The starting design is a 66-residue minibinder against actin-related protein 2, a subunit of the Arp2/3 complex that branches actin filaments. Every structure and outcome here is a computational prediction, and none comes from an assay.

Target sequence: MDSQGRKVVVCDNGTGFVKCGYAGSNFPEHIFPALVGRPIIRSTAKVGNIEIKDLMVGDEASELRSMLEVNYPMENGIVRNWDDMKHLWDYTFGPEKLNISSRNCKILLTEPPMNPTKNREKIIEVMFETYQFAGVYIAIQAVLTLYAQGKKKKSQKYNF

Starting design: MELYREDRNGKSSVLYRDEDEDGNPIYRLVVEDEDGEILLEYDMAMDDVDEEDARKFRKRILKYFQ

A model of the two together, with the target as the first chain:
């Protein structure tokens, strides 16, 4: 939590997996495949207990991936498809995973060191504009030590 | 070292010239509210971003704190 009692979400958007949770935790609360899928052919409404939907994200999409055209919205820290990235973040922050009101939270995004500046700037803008997070932190793993020393109202522990 | 500051509507937006842990030069953008809560903290490597680019981004993101 920050000094105002707001939750600080930590989200590591890797190429293959999203790892997310809360600052101060030793473990990510959720780890799930970072993919978005759409049916190749709409031949059935269900496969086993899982309904095939026009858009599937994360765990269900991964389970049924042989029946889906799948995309990974982010590769090596670069968002390749902003619409699908929004679907992935909606899933991450929504009731199936973190189940948060982003307006009442801050977010720390961990990113690979070589993320292009314009891509990172767009991510920051989306977090404020679309999700209205109260605060946004961007950290590359090499920079986290400096923030911890300063006690600058960021969580200093990330186990991702 | 502080390069630019704007204090407005109870918030401060400050661009610094600083160094990372390894001594590499960076720009650091910090937005704080009146209670000292950090609303944005963002480091930019100087080999990726020049000062004008950093200043333009500072101005562009201010609309989210109005």
């Amino acid at each position: 939590m920050d000094s105002q009692g707001r939750k600080v979400v930590v989200c590591d958007n890797g190429t293959g997996f999203v790892k997310c949770g809360y600052a101060g935790s030793n473990f990510p609360e959720h780890i799930f495949p970072a993919l978005v899928g759409r049916p190749i052919i709409r031949s059935t409404a269900k496969v086993g207990n899982i309904e095939i939907k026009d858009l599937m994200v994360g765990d269900e999409a991964s389970e049924l991936r042989s029946m889906l055209e799948v995309n990974y919205p982010m590769e090596n820290g670069i968002v390749r498809n902003w619409d699908d990235m929004k679907h992935l973040w909606d899933y991450t922050f929504g009731p199936e995973k973190l189940n948060i009101s982003s307006r009442n939270c801050k977010i720390l995004l961990t990113e690979p060191p070589m993320n292009p500046t314009k891509n990172r700037e767009k991510i920051i803008e989306v977090m404020f504009e679309t999700y209205q997070f109260a605060g946004v932190y961007i950290a590359i793993q090499a920079v986290l030590t400096l923030y911890a020393q300063g006690k600058k109202k960021k969580s200093q522990k990330y186990n991702f | 070292m502080e390069l630019y500051r704007e204090d407005r509507n109870g918030k401060s937006s400050v661009l610094y010239r600083d160094e990372d842990e390894d001594g590499n030069p960076i720009y650091r953008l910090v937005v704080e509210d009146e209670d000292g809560e950090i609303l944005l903290e963002y480091d930019m490597a100087m080999d990726d971003v020049d000062e004008e680019d950093a200043r333009k981004f500072r101005k562009r993101i201010l609309k989210y704190f109005q």

The binder's fourth strand lies alongside a target strand, forming backbone hydrogen bonds with the target's Val136 and Ile138. The binder's helix rests against a target helix carrying Glu121, Ile124, Glu125, Phe128 and Glu129. The loop before the fourth strand reaches the target's N-terminus and Lys106. Each mutant is built on and compared with the best design so far, called the template.

## Mutant 1: position 43

The binder's Asp43, on the fourth strand, only grazes the target's Arg120. Does changing aspartate 43 to asparagine send binding up or down, or leave it flat?

Prediction: Flat, so the template stays.

Asparagine grazes the same arginine. A contact this marginal probably gains little from a negative charge.

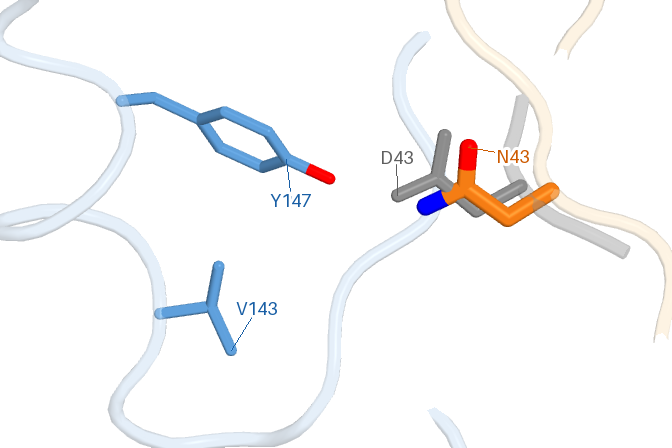
Aspartate 43 to asparagine, with the old side chain in gray, the new one in orange and the target's Val143 and Tyr147 in blue. In every panel, a dashed line is a polar contact in that particular model; only those that persist from model to model count as bonds in the text.

## Mutant 2: position 38

The binder's loop residue Ile38 lies against the target's Tyr137 and Lys152, and its backbone hydrogen-bonds to the target's Lys106 and Tyr137. Would a mutant changing isoleucine 38 to leucine be preferred over the template?

Prediction: No, neither is expected to bind better.

Leucine keeps all these contacts except the one with Lys152. A hydrophobic side chain of equal size seems an adequate substitute here.

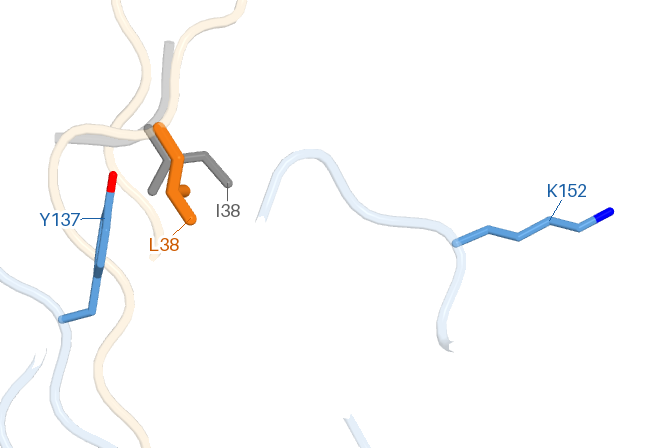
Isoleucine 38 to leucine, with the target's Tyr137 and Lys152.

## Mutant 3: position 64

On the binder's helix, Tyr64 touches the target's Glu125, Phe128 and Glu129, hydrogen-bonding to the last. Does changing tyrosine 64 to leucine strengthen the binder's hold?

Prediction: No, computed binding stays roughly where it was.

Leucine still touches both glutamates but loses the hydrogen bond and the phenylalanine. New contacts elsewhere, including a hydrogen bond from the binder's Tyr42 to the target's Arg120, may compensate.

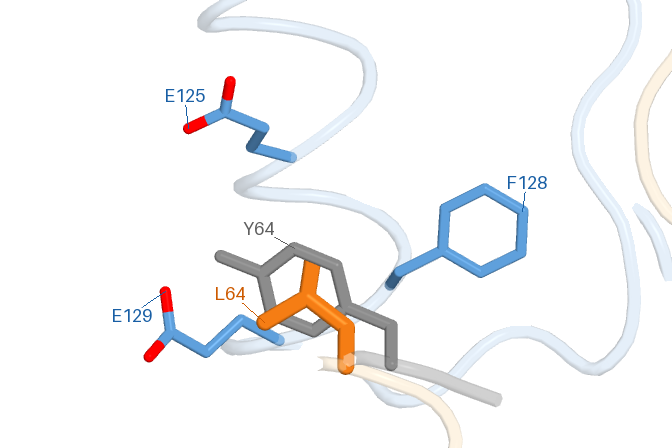
Tyrosine 64 to leucine, with the target's Glu125, Phe128 and Glu129.

## Mutant 4: position 57

Phe57, also on the binder's helix, rests on the target's Glu121 and Ile124. In your view, does changing phenylalanine 57 to histidine make the binder stick better?

Prediction: No, modelled binding is far worse.

The mutant cannot be placed reliably on the target, so its contacts are unknown. The smaller, more polar ring may give up hydrophobic packing without supplying anything in its place.

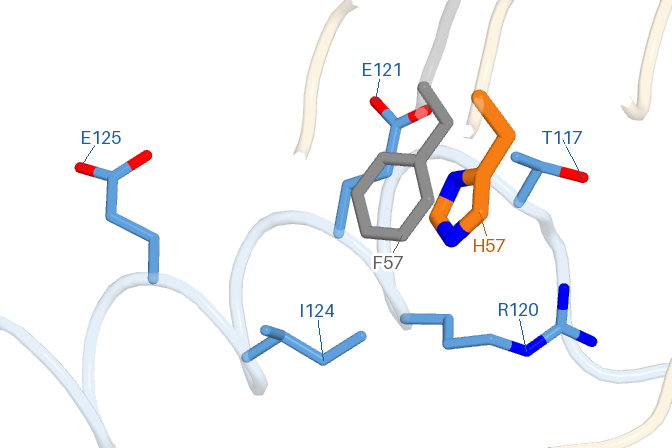
Phenylalanine 57 to histidine, with the target's Arg120, Glu121, Ile124 and Glu125.

## Mutant 5: position 65

Near the end of the binder's helix, Phe65 meets the target's Phe128. Is binding up, down or flat after changing phenylalanine 65 to tryptophan?

Prediction: Down.

Tryptophan still meets that ring, but the binder shifts and its Glu41 loses a backbone hydrogen bond to the target's Val136. The extra bulk may be accommodated at the expense of strand pairing.

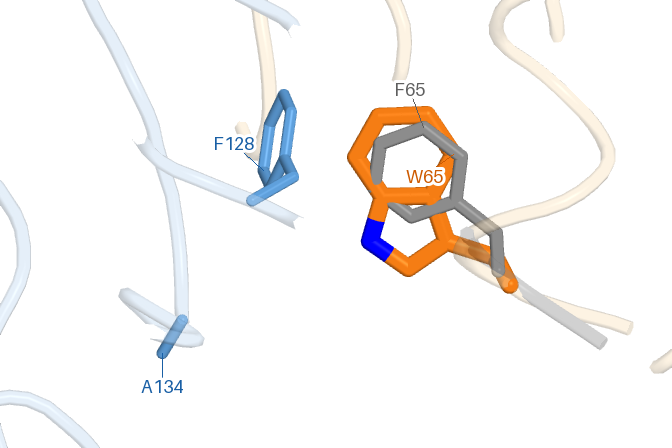
Phenylalanine 65 to tryptophan, with the target's Phe128 and Ala134.

## Mutant 6: position 37

The binder's loop residue Glu37 has several target neighbors: it forms a salt bridge with Lys106, hydrogen-bonds to Ser3, touches Gln4 and sits near the like-charged Asp2. Would changing glutamate 37 to isoleucine give a design preferable to the template?

Prediction: No, the template is expected to bind better.

No dependable bound arrangement emerges. A branched, purely hydrophobic side chain plausibly fits poorly among these polar groups.

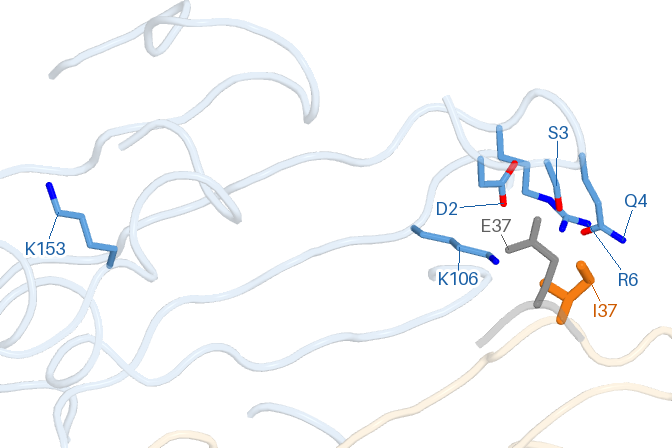
Glutamate 37 to isoleucine, with the target's Asp2, Ser3, Gln4 and Lys106.

## Mutant 7: position 57

The template still has Phe57 against the target's Glu121 and Ile124. Does changing phenylalanine 57 to aspartate tighten the binder's grip?

Prediction: No, modelled binding is about the same.

The binder shifts, and aspartate forms a salt bridge with the target's Arg120. The binder's Glu37 gains another with the target's Arg6. These may offset the lost packing and a broken bridge between the binder's Arg60 and the target's Glu125.

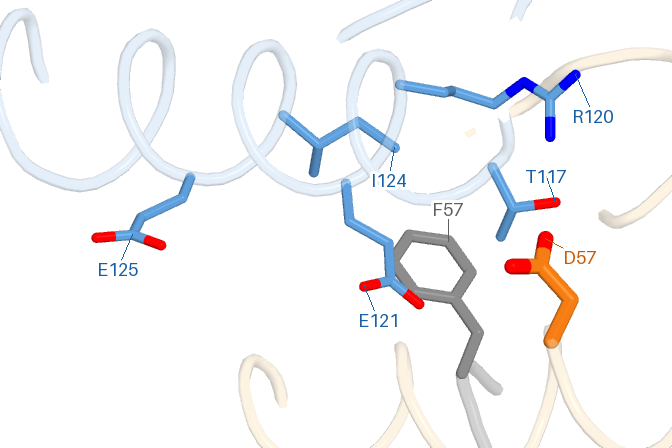
Phenylalanine 57 to aspartate, with the target's Arg120, Glu121 and Ile124.

## Mutant 8: position 57

The binder's Phe57 remains on the target's Glu121 and Ile124. Would you expect changing phenylalanine 57 to arginine to make the binder stick better?

Prediction: No, it makes computed binding worse.

The mutant's placement is uncertain. Although the target helix is rich in glutamates, it also carries Arg120, which may welcome a negative charge at this position and repel a positive one.

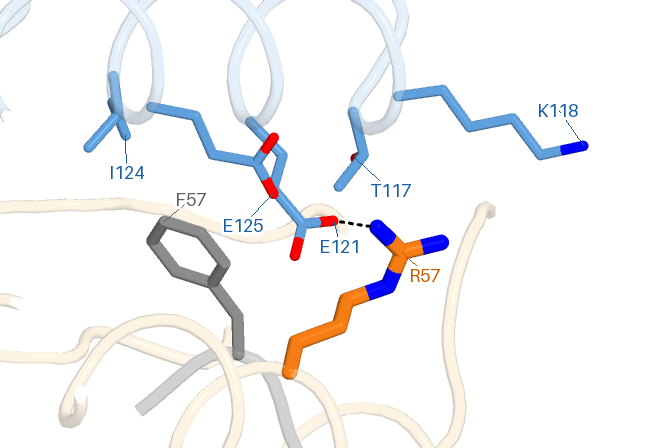
Phenylalanine 57 to arginine, with the target's Lys118, Glu121, Ile124 and Glu125.

## Mutant 9: position 39

On the fourth strand, the binder's Leu39 pairs backbone to backbone with the target's Val136. Up, down or flat: how does changing leucine 39 to isoleucine affect binding?

Prediction: Up, by a large margin. This mutant becomes the template.

The backbone bond persists while the binder settles differently. Its Ile26 reaches the target's Ile140, its Glu41 lies against the target's Lys153, and its Tyr42 hydrogen-bonds to the target's Glu111, while some contacts with the target helix disappear. Isoleucine branches close to the backbone and favors strands, so it may help by setting the strand's geometry.

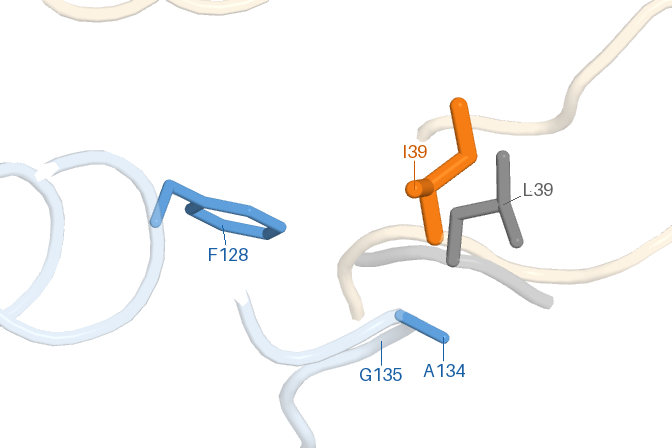
Leucine 39 to isoleucine, with the target's Phe128, Ala134 and Gly135.

## Mutant 10: position 38

In this template, the binder's Ile38 touches the target's Tyr137 and bonds through its backbone to the target's Lys106. Would a mutant changing isoleucine 38 to methionine be preferred?

Prediction: No, the template is expected to bind far better.

Methionine keeps both contacts, so these do not explain the drop. Elsewhere, the binder's Glu41 parts from the target's Lys153. A longer, more flexible side chain may steady the loop less well than isoleucine or leucine.

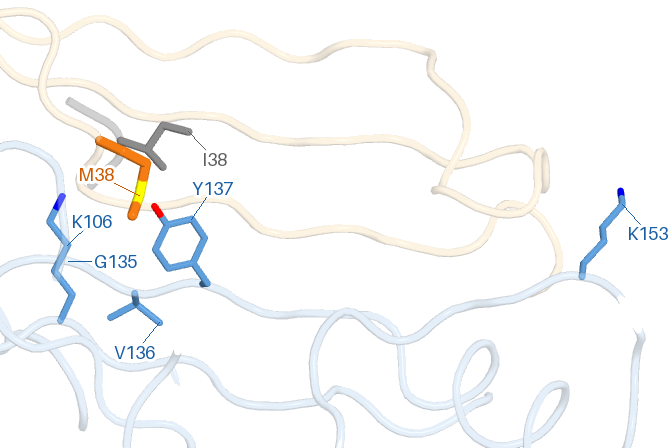
Isoleucine 38 to methionine, with the target's Lys106, Tyr137 and Lys153.

## Mutant 11: position 39

The binder's Ile39 shares a backbone hydrogen bond with the target's Val136. Does changing isoleucine 39 to glutamine strengthen the hold?

Prediction: No, computed binding gets much weaker.

The bond survives, but the binder moves, separating its Leu40 from the target's Ile124 and its Glu41 from the target's Lys153. Glutamine, like leucine, lacks a branch at the beta carbon, which supports the idea that shape here positions the strand.

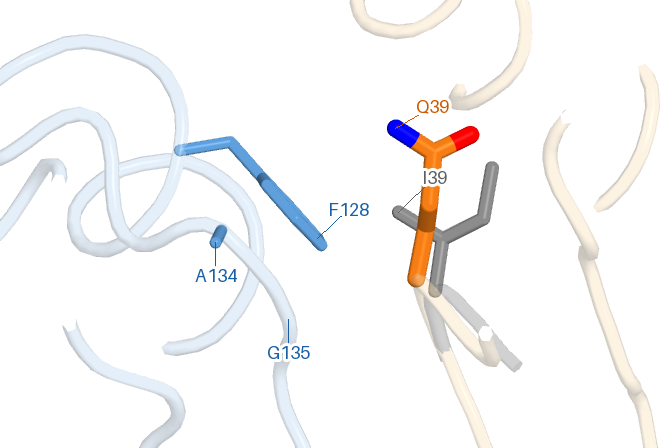
Isoleucine 39 to glutamine, with the target's Phe128, Ala134 and Gly135.

## Mutant 12: position 37

The binder's Glu37 still contacts the target's Ser3 and Gln4, near the target's negative Asp2 and positive Lys106. What is your view: does changing glutamate 37 to glutamine help the binder stick?

Prediction: No, modelled binding is far worse.

Glutamine keeps the serine and glutamine contacts but loses the salt bridge to the lysine. With side-chain shape nearly unchanged, that attraction appears to outweigh repulsion from the aspartate in this template.

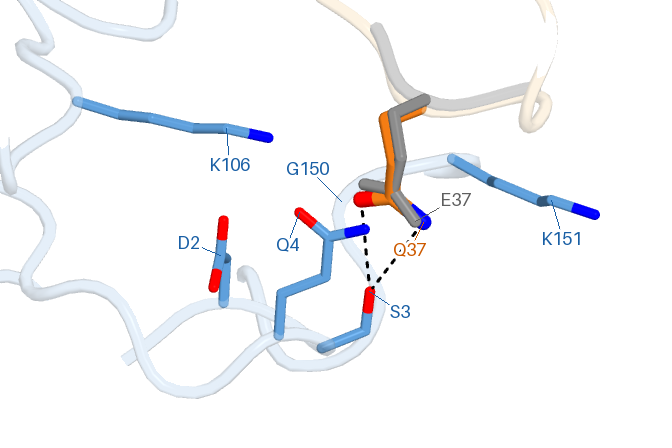
Glutamate 37 to glutamine, with the target's Asp2, Ser3, Gln4 and Lys106.

## Mutant 13: position 42

From the fourth strand, the binder's Tyr42 nestles against the target's Arg120, Ile124 and Ile138 and hydrogen-bonds to its Glu111. Does changing tyrosine 42 to tryptophan leave binding up, down or flat?

Prediction: Down, sharply.

Tryptophan keeps the first three neighbors and adds the target's Glu121, but loses Glu111. The binder shifts, giving up contacts with the target's Ile140 and Lys153. Both the larger ring and the missing hydroxyl may contribute.

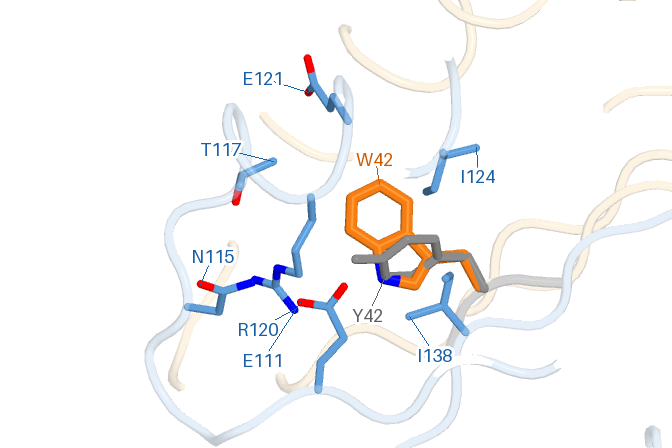
Tyrosine 42 to tryptophan, with the target's Glu111, Arg120, Glu121, Ile124 and Ile138.

## Mutant 14: position 21

Glu21, in another binder loop, touches the target's Lys154. Would changing glutamate 21 to arginine be preferred for engaging the target?

Prediction: No, the template is computed to bind far better.

Arginine instead touches the target's Leu146 and hydrogen-bonds to its backbone, while contacts elsewhere with the target's Ile140 and Lys153 vanish. A positive charge may be unwelcome beside this lysine-rich stretch of the target.

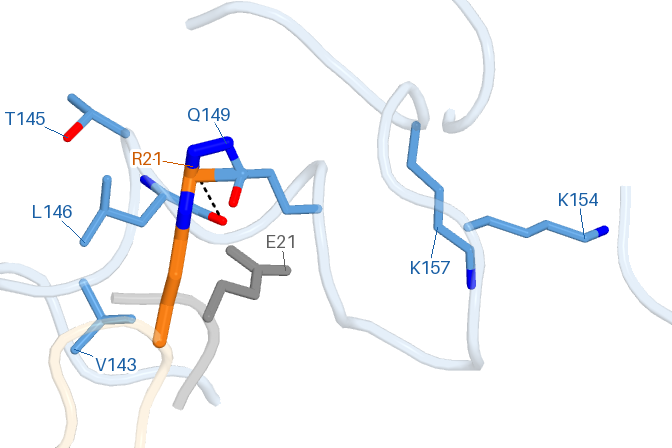
Glutamate 21 to arginine, with the target's Leu146, Lys154 and Lys157.

## Mutant 15: position 37

The binder's Glu37 retains its salt bridge to the target's Lys106 and its contacts with the target's Ser3 and Gln4. Does changing glutamate 37 to alanine give a firmer hold?

Prediction: No, expected binding is much weaker.

There is no trustworthy arrangement to inspect. Alanine's methyl group can form neither a salt bridge nor a hydrogen bond, and probably offers too little surface to compensate.

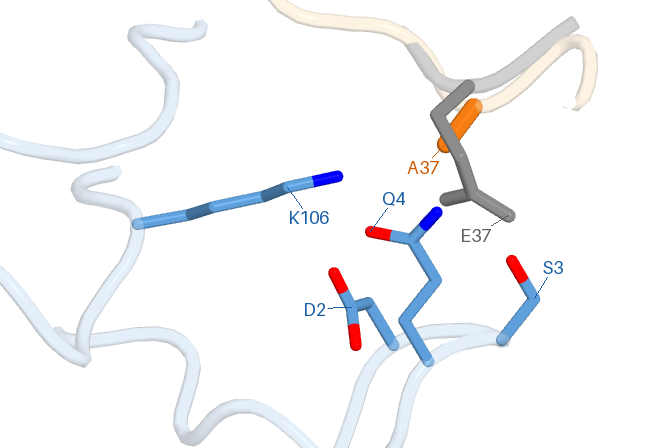
Glutamate 37 to alanine, with the target's Asp2, Ser3, Gln4 and Lys106.

## Mutant 16: position 41

The binder's strand residue Glu41 pairs with the target backbone at Val136 and Ile138, touches the target's Tyr137 and forms a salt bridge with its Lys153. Do you think changing glutamate 41 to glutamine makes the binder stick better?

Prediction: Yes, it improves modelled binding. This mutant becomes the template.

Glutamine keeps the backbone bonds and the tyrosine contact but releases the lysine. The binder's Asp18 gains a hydrogen bond to the target's Tyr147, and its Glu21 gains one to the target's Ser155. These may outweigh the salt bridge, whose loss is therefore unlikely to explain the earlier drops by itself.

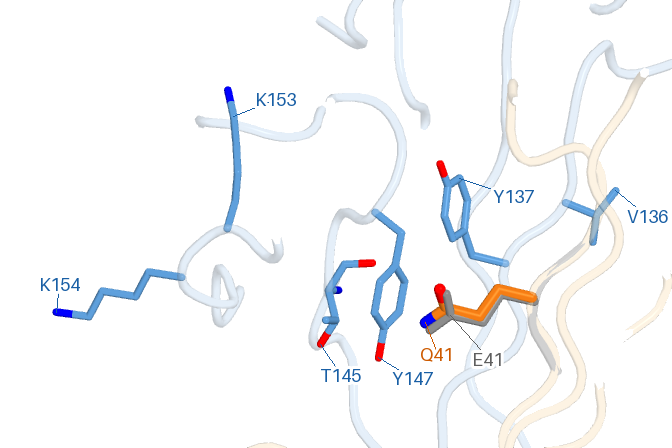
Glutamate 41 to glutamine, with the target's Val136, Tyr137, Tyr147 and Lys153.

## Mutant 17: position 37

The binder's Glu37 now forms salt bridges with the target's Arg6 and Lys106, and still sits by the target's Asp2, Ser3 and Gln4. Is binding up, down or flat on changing glutamate 37 to tyrosine?

Prediction: Flat, so the template keeps glutamate.

Tyrosine lies against the target's Ser3 and Gln4 without the salt bridges or the hydrogen bond. Its broad ring, with relief from the nearby like charge, may compensate in a way the smaller neutral replacements cannot, though those are tested on different templates.

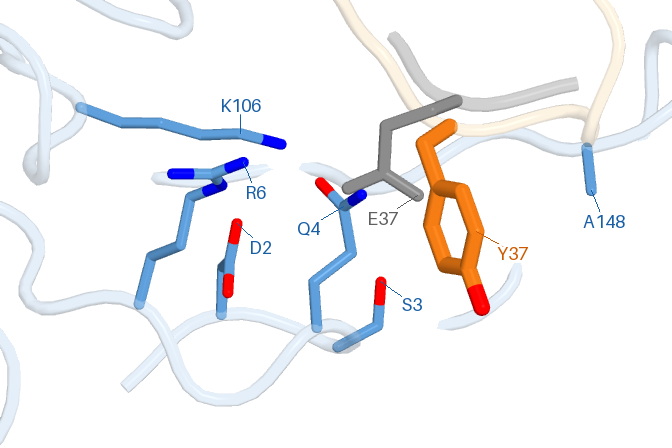
Glutamate 37 to tyrosine, with the target's Ser3, Gln4, Arg6 and Lys106.

## What this target wants

The best design overall is mutant 16, which carries leucine 39 to isoleucine and glutamate 41 to glutamine. It is predicted to bind far better than the start, with a confidently modelled interface.

Final design: MELYREDRNGKSSVLYRDEDEDGNPIYRLVVEDEDGEIILQYDMAMDDVDEEDARKFRKRILKYFQ

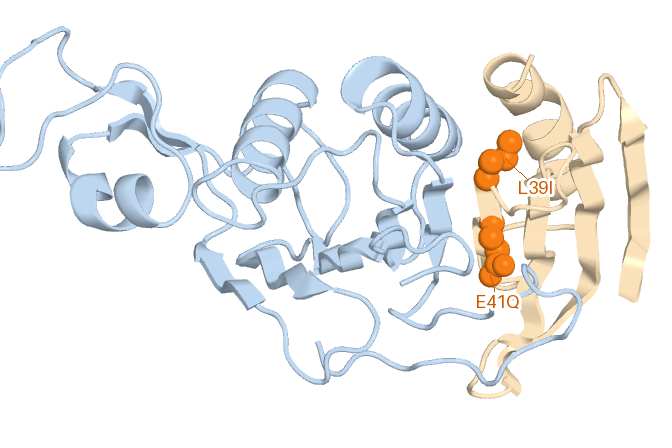
The final complex, with the target in pale blue, the binder in pale orange and the side chains that differ from the start as orange spheres.

The predictions favor a binder strand that pairs with the target's Val136 and Ile138. On that strand they prefer beta-branched isoleucine at 39, neutral glutamine at 41, and tyrosine at 42, which combines packing with a hydrogen bond to the target's Glu111. The binder's Leu40, never varied, covers the target's hydrophobic Ile124, Phe128 and Val136.

In the binder's loops, they favor glutamate over arginine at 21 and a branched hydrophobic residue at 38. Position 37 suits glutamate, with tyrosine comparable in the final design. On the binder's helix, phenylalanine suits 57 and 65, and the starting design also tolerates aspartate at 57 and leucine at 64.

The predictions argue against tryptophan at binder positions 42 and 65, histidine or arginine at 57, methionine at 38, glutamine at 39, and alanine, isoleucine or glutamine at 37. Several of these keep their local contacts while disturbing others, so each change is best judged across the whole interface.